# Mutations in a minibinder against rodent protein S100

Target, rodent protein S100: MPTLEEHFVGIINIFHQHSAHVGDFDTLFKSELKKLITRELANTIKNSQDPATIDRIFQDLDDNQDGQVDFREFLLLVASVLETTHKNLHRE

Starting minibinder: SMSFGEVLRLFAEAIREQMAGSESPELRELAERFASALDRFADAYDRWESAGSEGERRRAQEEMKRLLREMVRIFAEIIKAVQRLAQ

Structure prediction before any mutation:
């Protein structure tokens, strides 16, 4: 039975299979998306003395080797945040 | 084979389906707003990809930029809501 994480991973894998088209798009918006994310999330990051869960989610943004956030990575982060909320409600 | 716009729309629908069971009305509403913005982004992407003139391509590109800003703002609200639920 698929978990929420496996469901999102399935869609993300299809998304990844189209990476050639995504690559052209990512080049187009790469620096703009990083600027937007940095600006809009700055207050959330600064105002959070946050548990490790939020810090881990944001570490994926900082692990980008080219220093840019592409649209695919943004969508994966959104899915991860939503999945983490579900997982926290059902902690084992 | 699916187009990239179709993949984005599948992602939007996955968000709706996964969050429909959320006990947080705030997260359900935010997820729907994000999915709707992503659907509109997919439409703009299709126009950008198939544009027959630079004017059409530029207009689709500007719409995609506007929708990116909208999606990032919604995501910031999702993070805030998640933080409140974690407390």
């Amino acid at each position: 039975m698929p978990t929420l994480e496996e469901h999102f991973v399935g869609i993300i894998n299809i998304f990844h299979q189209h990476s050639a088209h995504v690559g052209d798009f990512d080049t187009l918006f790469k620096s703009e998306l990083k600027k937007l994310i940095t600006r809009e999330l700055a207050n959330t990051i600064k105002n959070s003395q946050d548990p490790a869960t939020i810090d881990r989610i944001f570490q994926d943004l900082d692990d980008n080797q080219d220093g840019q956030v592409d649209f695919r990575e943004f969508l994966l982060l959104v899915a991860s945040v939503l999945e983490t909320t579900h997982k926290n409600l059902h902690r084992e | 084979s699916m187009s990239f716009g179709e993949v984005l729309r599948l992602f939007a629908e996955a968000i709706r389906e996964q969050m429909a069971g959320s006990e947080s009305p705030e997260l359900r509403e935010l997820a729907e707003r994000f999915a709707s913005a992503l659907d509109r982004f997919a439409d703009a992407y299709d126009r950008w990809e198939s544009a027959g003139s630079e004017g059409e391509r530029r207009r689709a590109q500007e719409e995609m930029k506007r929708l990116l800003r909208e999606m990032v703002r919604i995501f910031a609200e999702i993070i805030k809501a998640v933080q409140r639920l974690a407390q």

All structures and binding effects described here were predicted by computation rather than measured in a laboratory.

## F4L, V7I and Q18H

In the binder's first helix, F4 touched target F15 and V22, V7 touched I14 and F15, and Q18 touched L4 and F8. For the F4L/V7I/Q18H variant, predicted binding strength persisted, and the starting design remained the template. Binder L4 and I7 still met target F15, probably because both stayed hydrophobic. Binder H18 hydrogen-bonded to the target backbone at P2 and L4, with no evident net gain.

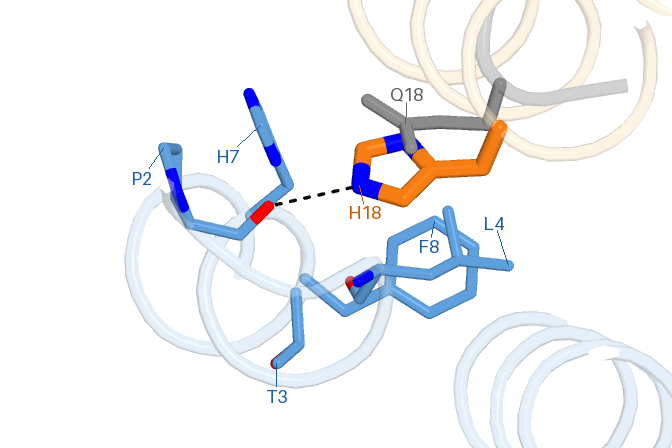
Q18H beside target P2, L4, H7 and F8, with the old side chain gray, the new one orange and target residues blue. Throughout, dashed lines are the polar contacts of just the one model drawn; the text counts only contacts that most of the models share.

## F4Y, Q61E and I79L

Alongside F4Y came mutations in the third helix, where Q61 rested against target F29, and I79 against T44 and V81. Our model suggested that F4Y/Q61E/I79L scarcely affected recognition of the target, and the template was retained. Binder Y4 added target F25, E61 only grazed F29, and L79 exchanged T44 for L41. Small gains and losses may have cancelled.

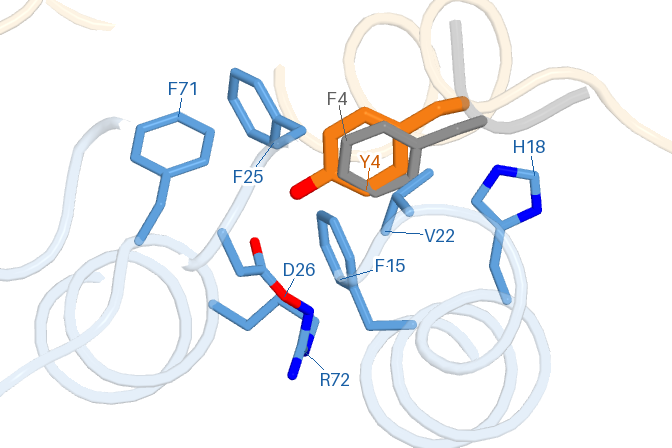
F4Y among target F15, H18, V22 and F25.

## F34W, L68R and F75I

Binder F34, in the second helix, touched target F74, L75 and V78. In the third, L68 met target F29, L33 and F71, while F75 met L41, F74, L77, V78 and V81. Benchmarked against the template, the F34W/L68R/F75I variant ranked far lower for predicted binding and was dropped. It could not be placed reliably on the target. Burying arginine among nonpolar residues was a plausible cause, though either aromatic replacement could have contributed.

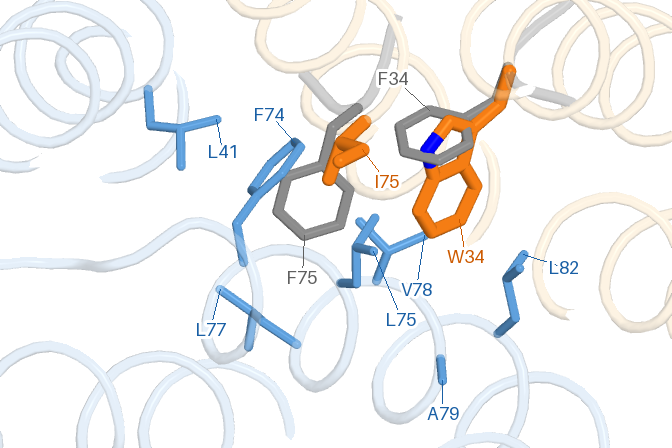
F75I and F34W, overlaid on the template's pose, near target L41, F74, L75 and V78.

## A14G

A14, in the binder's first helix, only brushed target H7, F8 and I11. The A14G change left predicted affinity essentially unaltered and was not adopted. Glycine still skimmed H7 and F8, suggesting that the methyl group had contributed little.

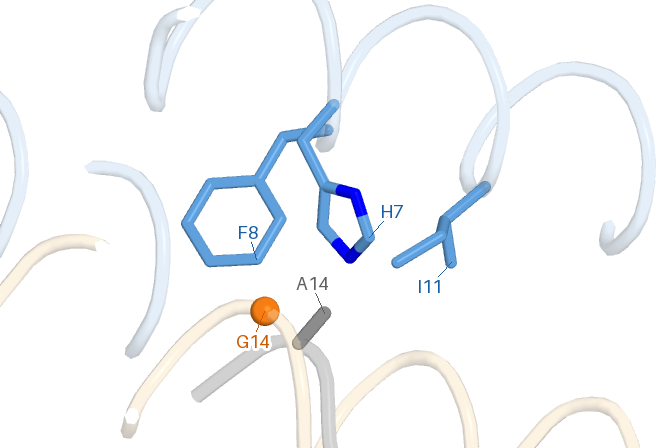
A14G beside target H7, F8 and I11.

## K65R

K65, in the binder's third helix, lay against target F29. For the K65R variant, predicted binding strength grew, and it became the template. Arginine kept the F29 contact and formed a salt bridge with target E32. Its longer reach and broad guanidinium group probably let it engage the carboxylate while still covering the ring.

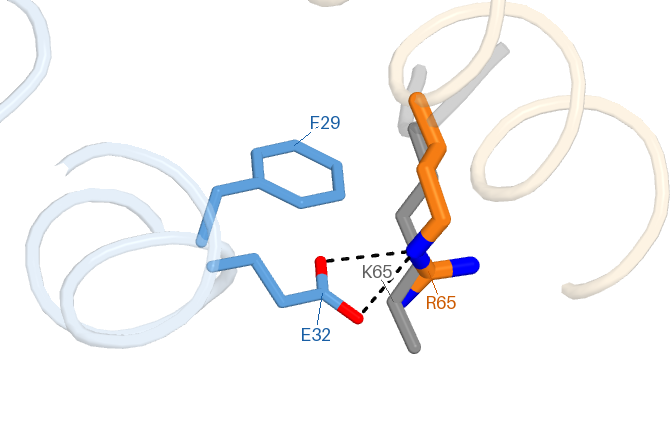
K65R with target F29 and E32.

## F4Y, A14G and Q18L

In the new template, binder F4 touched target F15, H18 and F25, A14 touched F8 and I11, and Q18 touched F8 and H86. Our model suggested that F4Y/A14G/Q18L enhanced recognition, and all three mutations were carried forward. Binder Y4 met target F15, V22 and F25, G14 made only glancing contact, and L18 added L82. Leucine plausibly suited the nonpolar F8 and L82 better than glutamine, but its effect was not isolated.

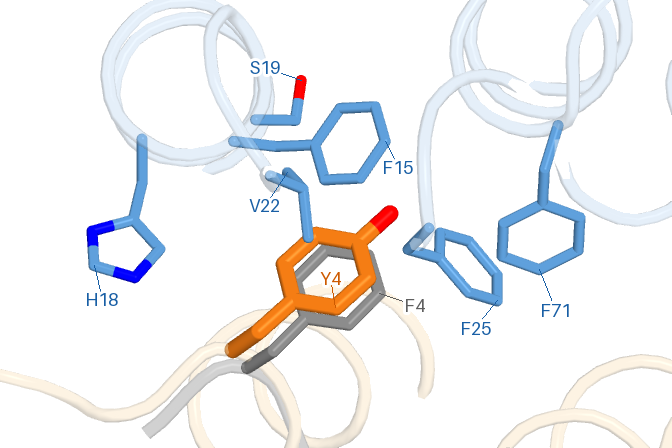
F4Y among target F15, H18, S19, V22 and F25.

## V7P, L18N and M71R

Binder V7 contacted target F15 and H18, L18 contacted F8, L82 and H86, and M71, in the third helix, contacted F71 and F74. Against the template, the V7P/L18N/M71R variant ranked far lower for predicted binding and was discarded. No dependable binding arrangement emerged. Proline may have disrupted the first helix, while asparagine and arginine brought polar groups to largely nonpolar surfaces.

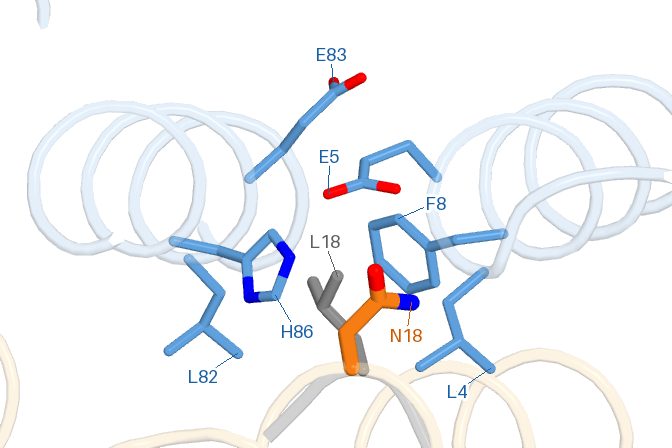
L18N, overlaid on the template's pose, near target F8, L82 and H86.

## E17K, F75R and A76E

Binder E17, in the first helix, hydrogen-bonded to target H7. Binder F75 sat against target F74, L77, V78 and V81, and A76 grazed E40, L41 and T44. The E17K/F75R/A76E change sharply decreased predicted affinity and was set aside. The model found no convincing placement. Likely liabilities included a buried charge at binder position 75 and repulsion between binder E76 and target E40.

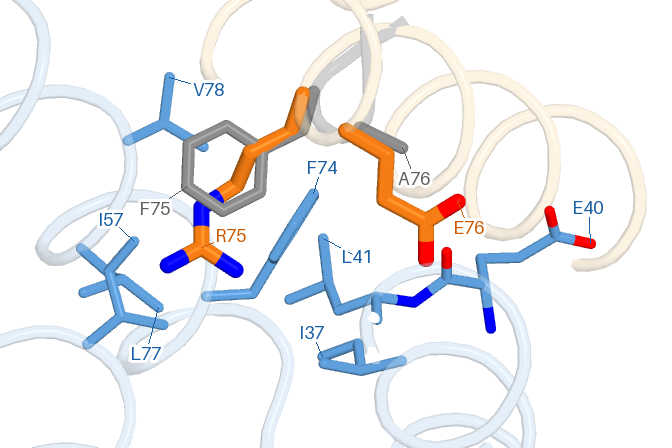
F75R and A76E, overlaid on the template's pose, near target E40, L41, F74 and L77.

## Q83S

Q83, near the end of the binder's third helix, hydrogen-bonded to target S48. For the Q83S variant, predicted binding strength held about steady, and the template stayed. Serine lost that bond, while binder Q87 gained one to target Q49. Polar contacts at this edge appeared interchangeable.

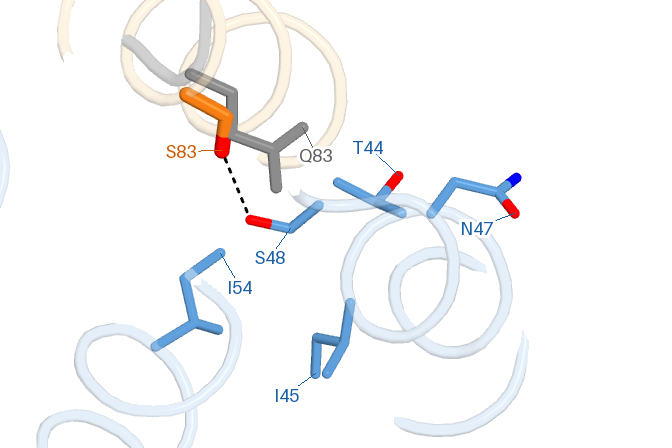
Q83S near target T44, S48 and I54.

## F75L

Binder F75 occupied the patch formed by target F74, L77, V78 and V81. Our model suggested that F75L hindered recognition, so phenylalanine was kept. Leucine reached the same residues, but its smaller, nonaromatic side chain probably filled the space less completely.

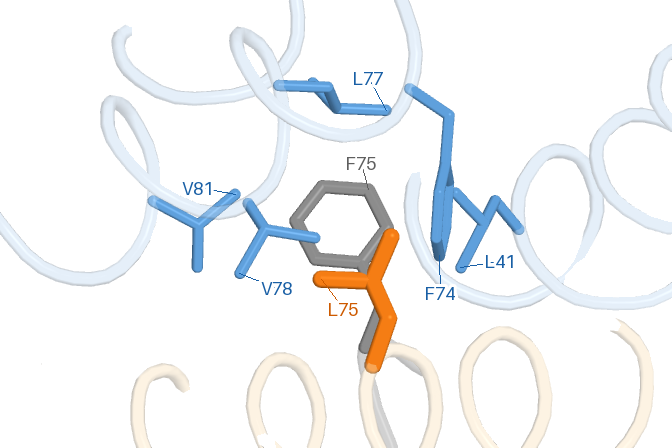
F75L among target L41, F74, L77, V78 and V81.

## L18H and V72L

Binder L18 touched target F8, L82 and H86, while V72, in the third helix, touched L36, I37, E40 and F74. Benchmarked against the template, the L18H/V72L variant ranked far lower for predicted binding and was dropped. Binder H18 met only target L4, and L72 gained L33 but lost I37 and E40. Histidine had been tolerated in place of glutamine, but here it displaced leucine's nonpolar contacts. The extra bulk at position 72 may also have fitted poorly.

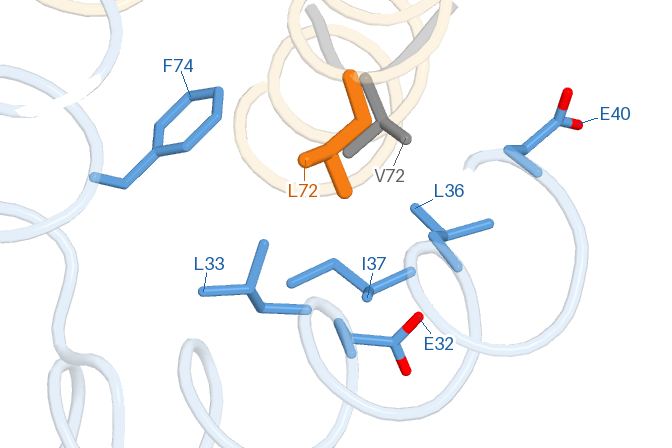
V72L among target L33, L36, I37, E40 and F74.

## Y45W

Y45, in the binder's second helix, leaned on target F25. The Y45W change decreased predicted affinity and was not retained. Tryptophan kept F25 and added target H21, but binder Y4 lost its own contact with F25. The larger ring may have disturbed the packing around that shared partner.

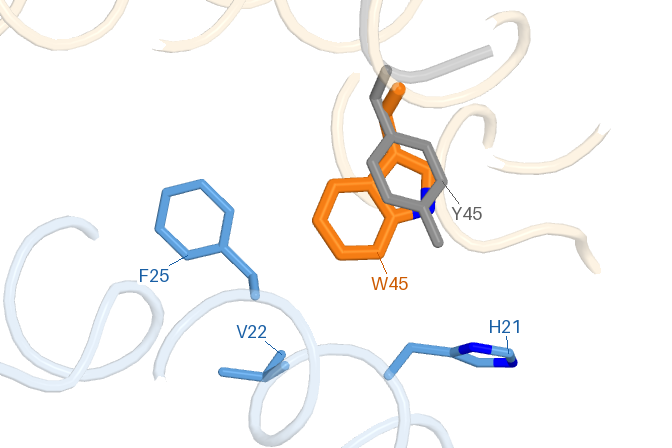
Y45W beside target H21, V22 and F25.

## F75M

The template's F75 again lay against target F74, L77, V78 and V81. For the F75M variant, predicted binding strength shrank, and the template stood. Methionine reached target L41 but lost V81. As with leucine, hydrophobicity alone seemed unable to replace a broad, rigid ring.

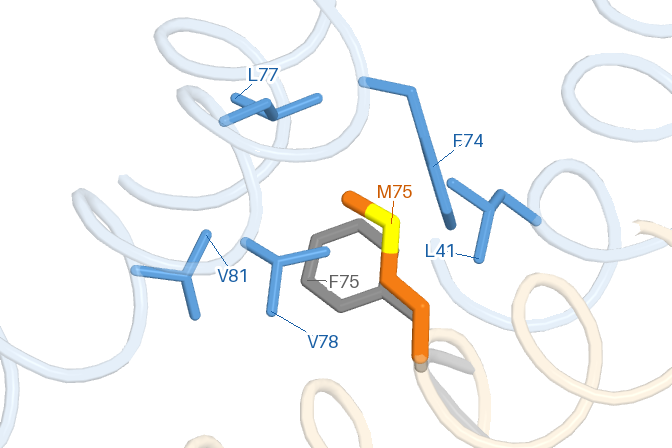
F75M among target L41, F74, L77, V78 and V81.

## S22V and V82A

S22, in the loop after the binder's first helix, grazed target L89, and V82, in the third helix, touched T85. Our model suggested that S22V/V82A enhanced recognition, and the variant became the template. Binder V22 settled against target H86 and L89, while A82 kept T85. The added nonpolar contact offered a likely explanation, although neither mutation was tested alone.

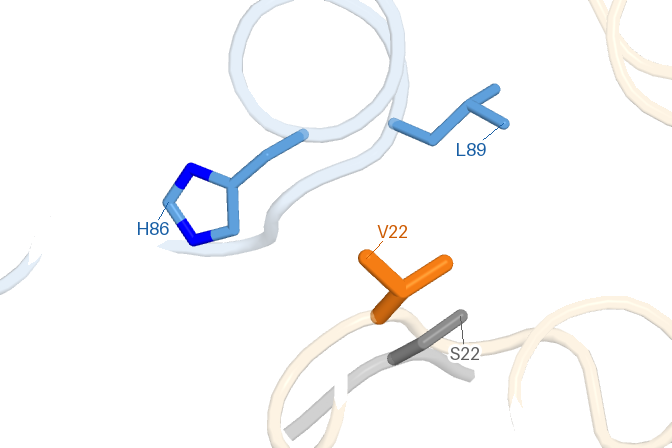
S22V with target H86 and L89.

## L10A and L68P

Binder L10, in the first helix, touched target I11 and I14, and L68 touched F29, L33, F71 and F74. Compared with the template, the L10A/L68P variant ranked far lower for predicted binding and was discarded. Alanine merely brushed I11, and proline made no consistent target contact. Both removed hydrophobic surface, and proline probably also strained the third helix.

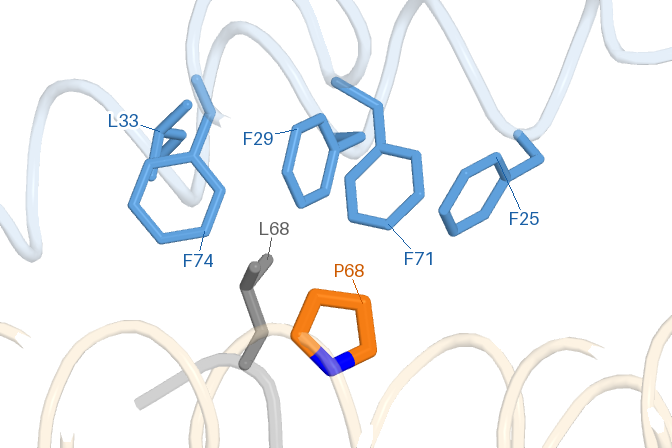
L68P near target F29, L33, F71 and F74.

## R65Y, F75L and Q83Y

Binder R65 touched target F29 and paired with E32, F75 covered F74, L77, V78 and V81, and Q83 hydrogen-bonded to S48. The R65Y/F75L/Q83Y change greatly decreased predicted affinity and was not adopted. The tyrosines hydrogen-bonded to the target backbone at L28 and Q49, but the salt bridge vanished and binder L75 lost target F74. Losing the charge pair probably compounded the cost already seen for F75L.

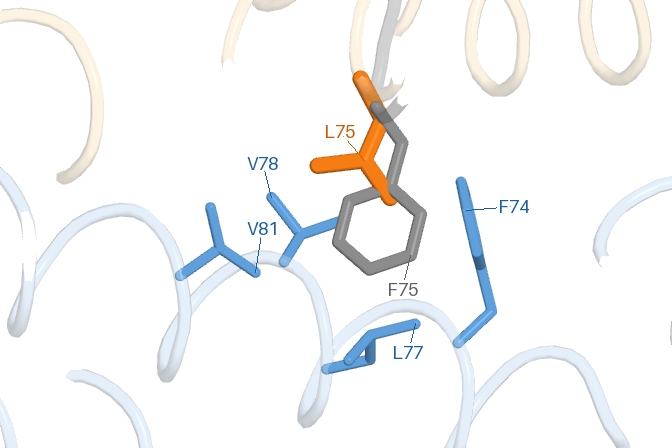
F75L among target F74, L77, V78 and V81.

## L68F

Binder L68 nestled among target F29, L33, F71 and F74. For the L68F variant, predicted binding strength shrank, and leucine was kept. Phenylalanine gained target L36 and I37 but lost F29, while binder F41, A76 and I79 also lost contacts. The ring may have been too bulky, shifting the surrounding packing.

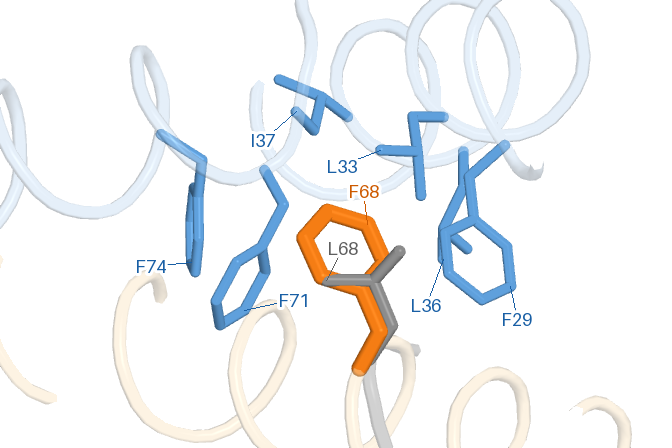
L68F among target F29, L33, L36, I37, F71 and F74.

## What the predictions favored

The best design combined F4Y, A14G, Q18L, S22V, K65R and V82A. It ranked far above the starting design for predicted binding, with a confidently modelled interface.

Final minibinder: SMSYGEVLRLFAEGIRELMAGVESPELRELAERFASALDRFADAYDRWESAGSEGERRRAQEEMRRLLREMVRIFAEIIKAAQRLAQ

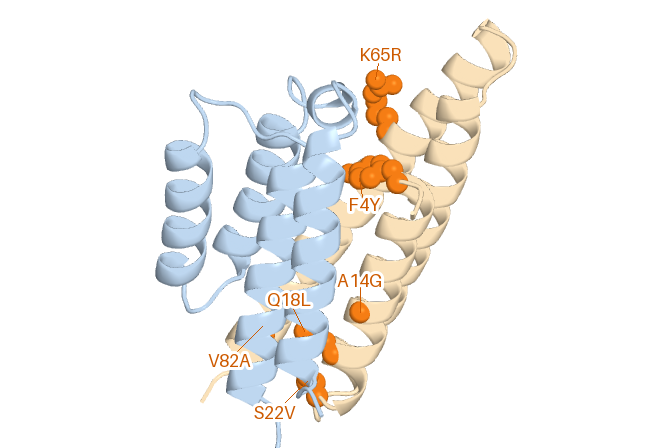
The final complex, with the target pale blue, the binder pale orange and side chains that differ from the start as orange spheres.

The predictions favored a broad hydrophobic face with closely fitted side chains. Single mutations gave the clearest guidance: phenylalanine at binder position 75 against target F74, L77, V78 and V81; leucine at 68 among F29, L33, F71 and F74; tyrosine rather than tryptophan at 45 beside F25; and arginine at 65 to pair with E32.

Combined mutations gave less certain support to binder L18 against target F8 and L82, V22 against H86 and L89, L10 against I11 and I14, and a compact V72 against L36 and I37. Binder Y4, F11, F34 and F41 supplied further aromatic contacts, though their individual contributions were not established. Positions 14 and 83 tolerated smaller residues.

The predictions argued against shrinking F75 or enlarging L68 or Y45. Variants that put charges into the hydrophobic face or prolines into helices fared especially badly, though always with other mutations present. Extra hydrogen bonds did not reliably help, and the model favored preserving the nonpolar fit while adding a complementary charge at its edge.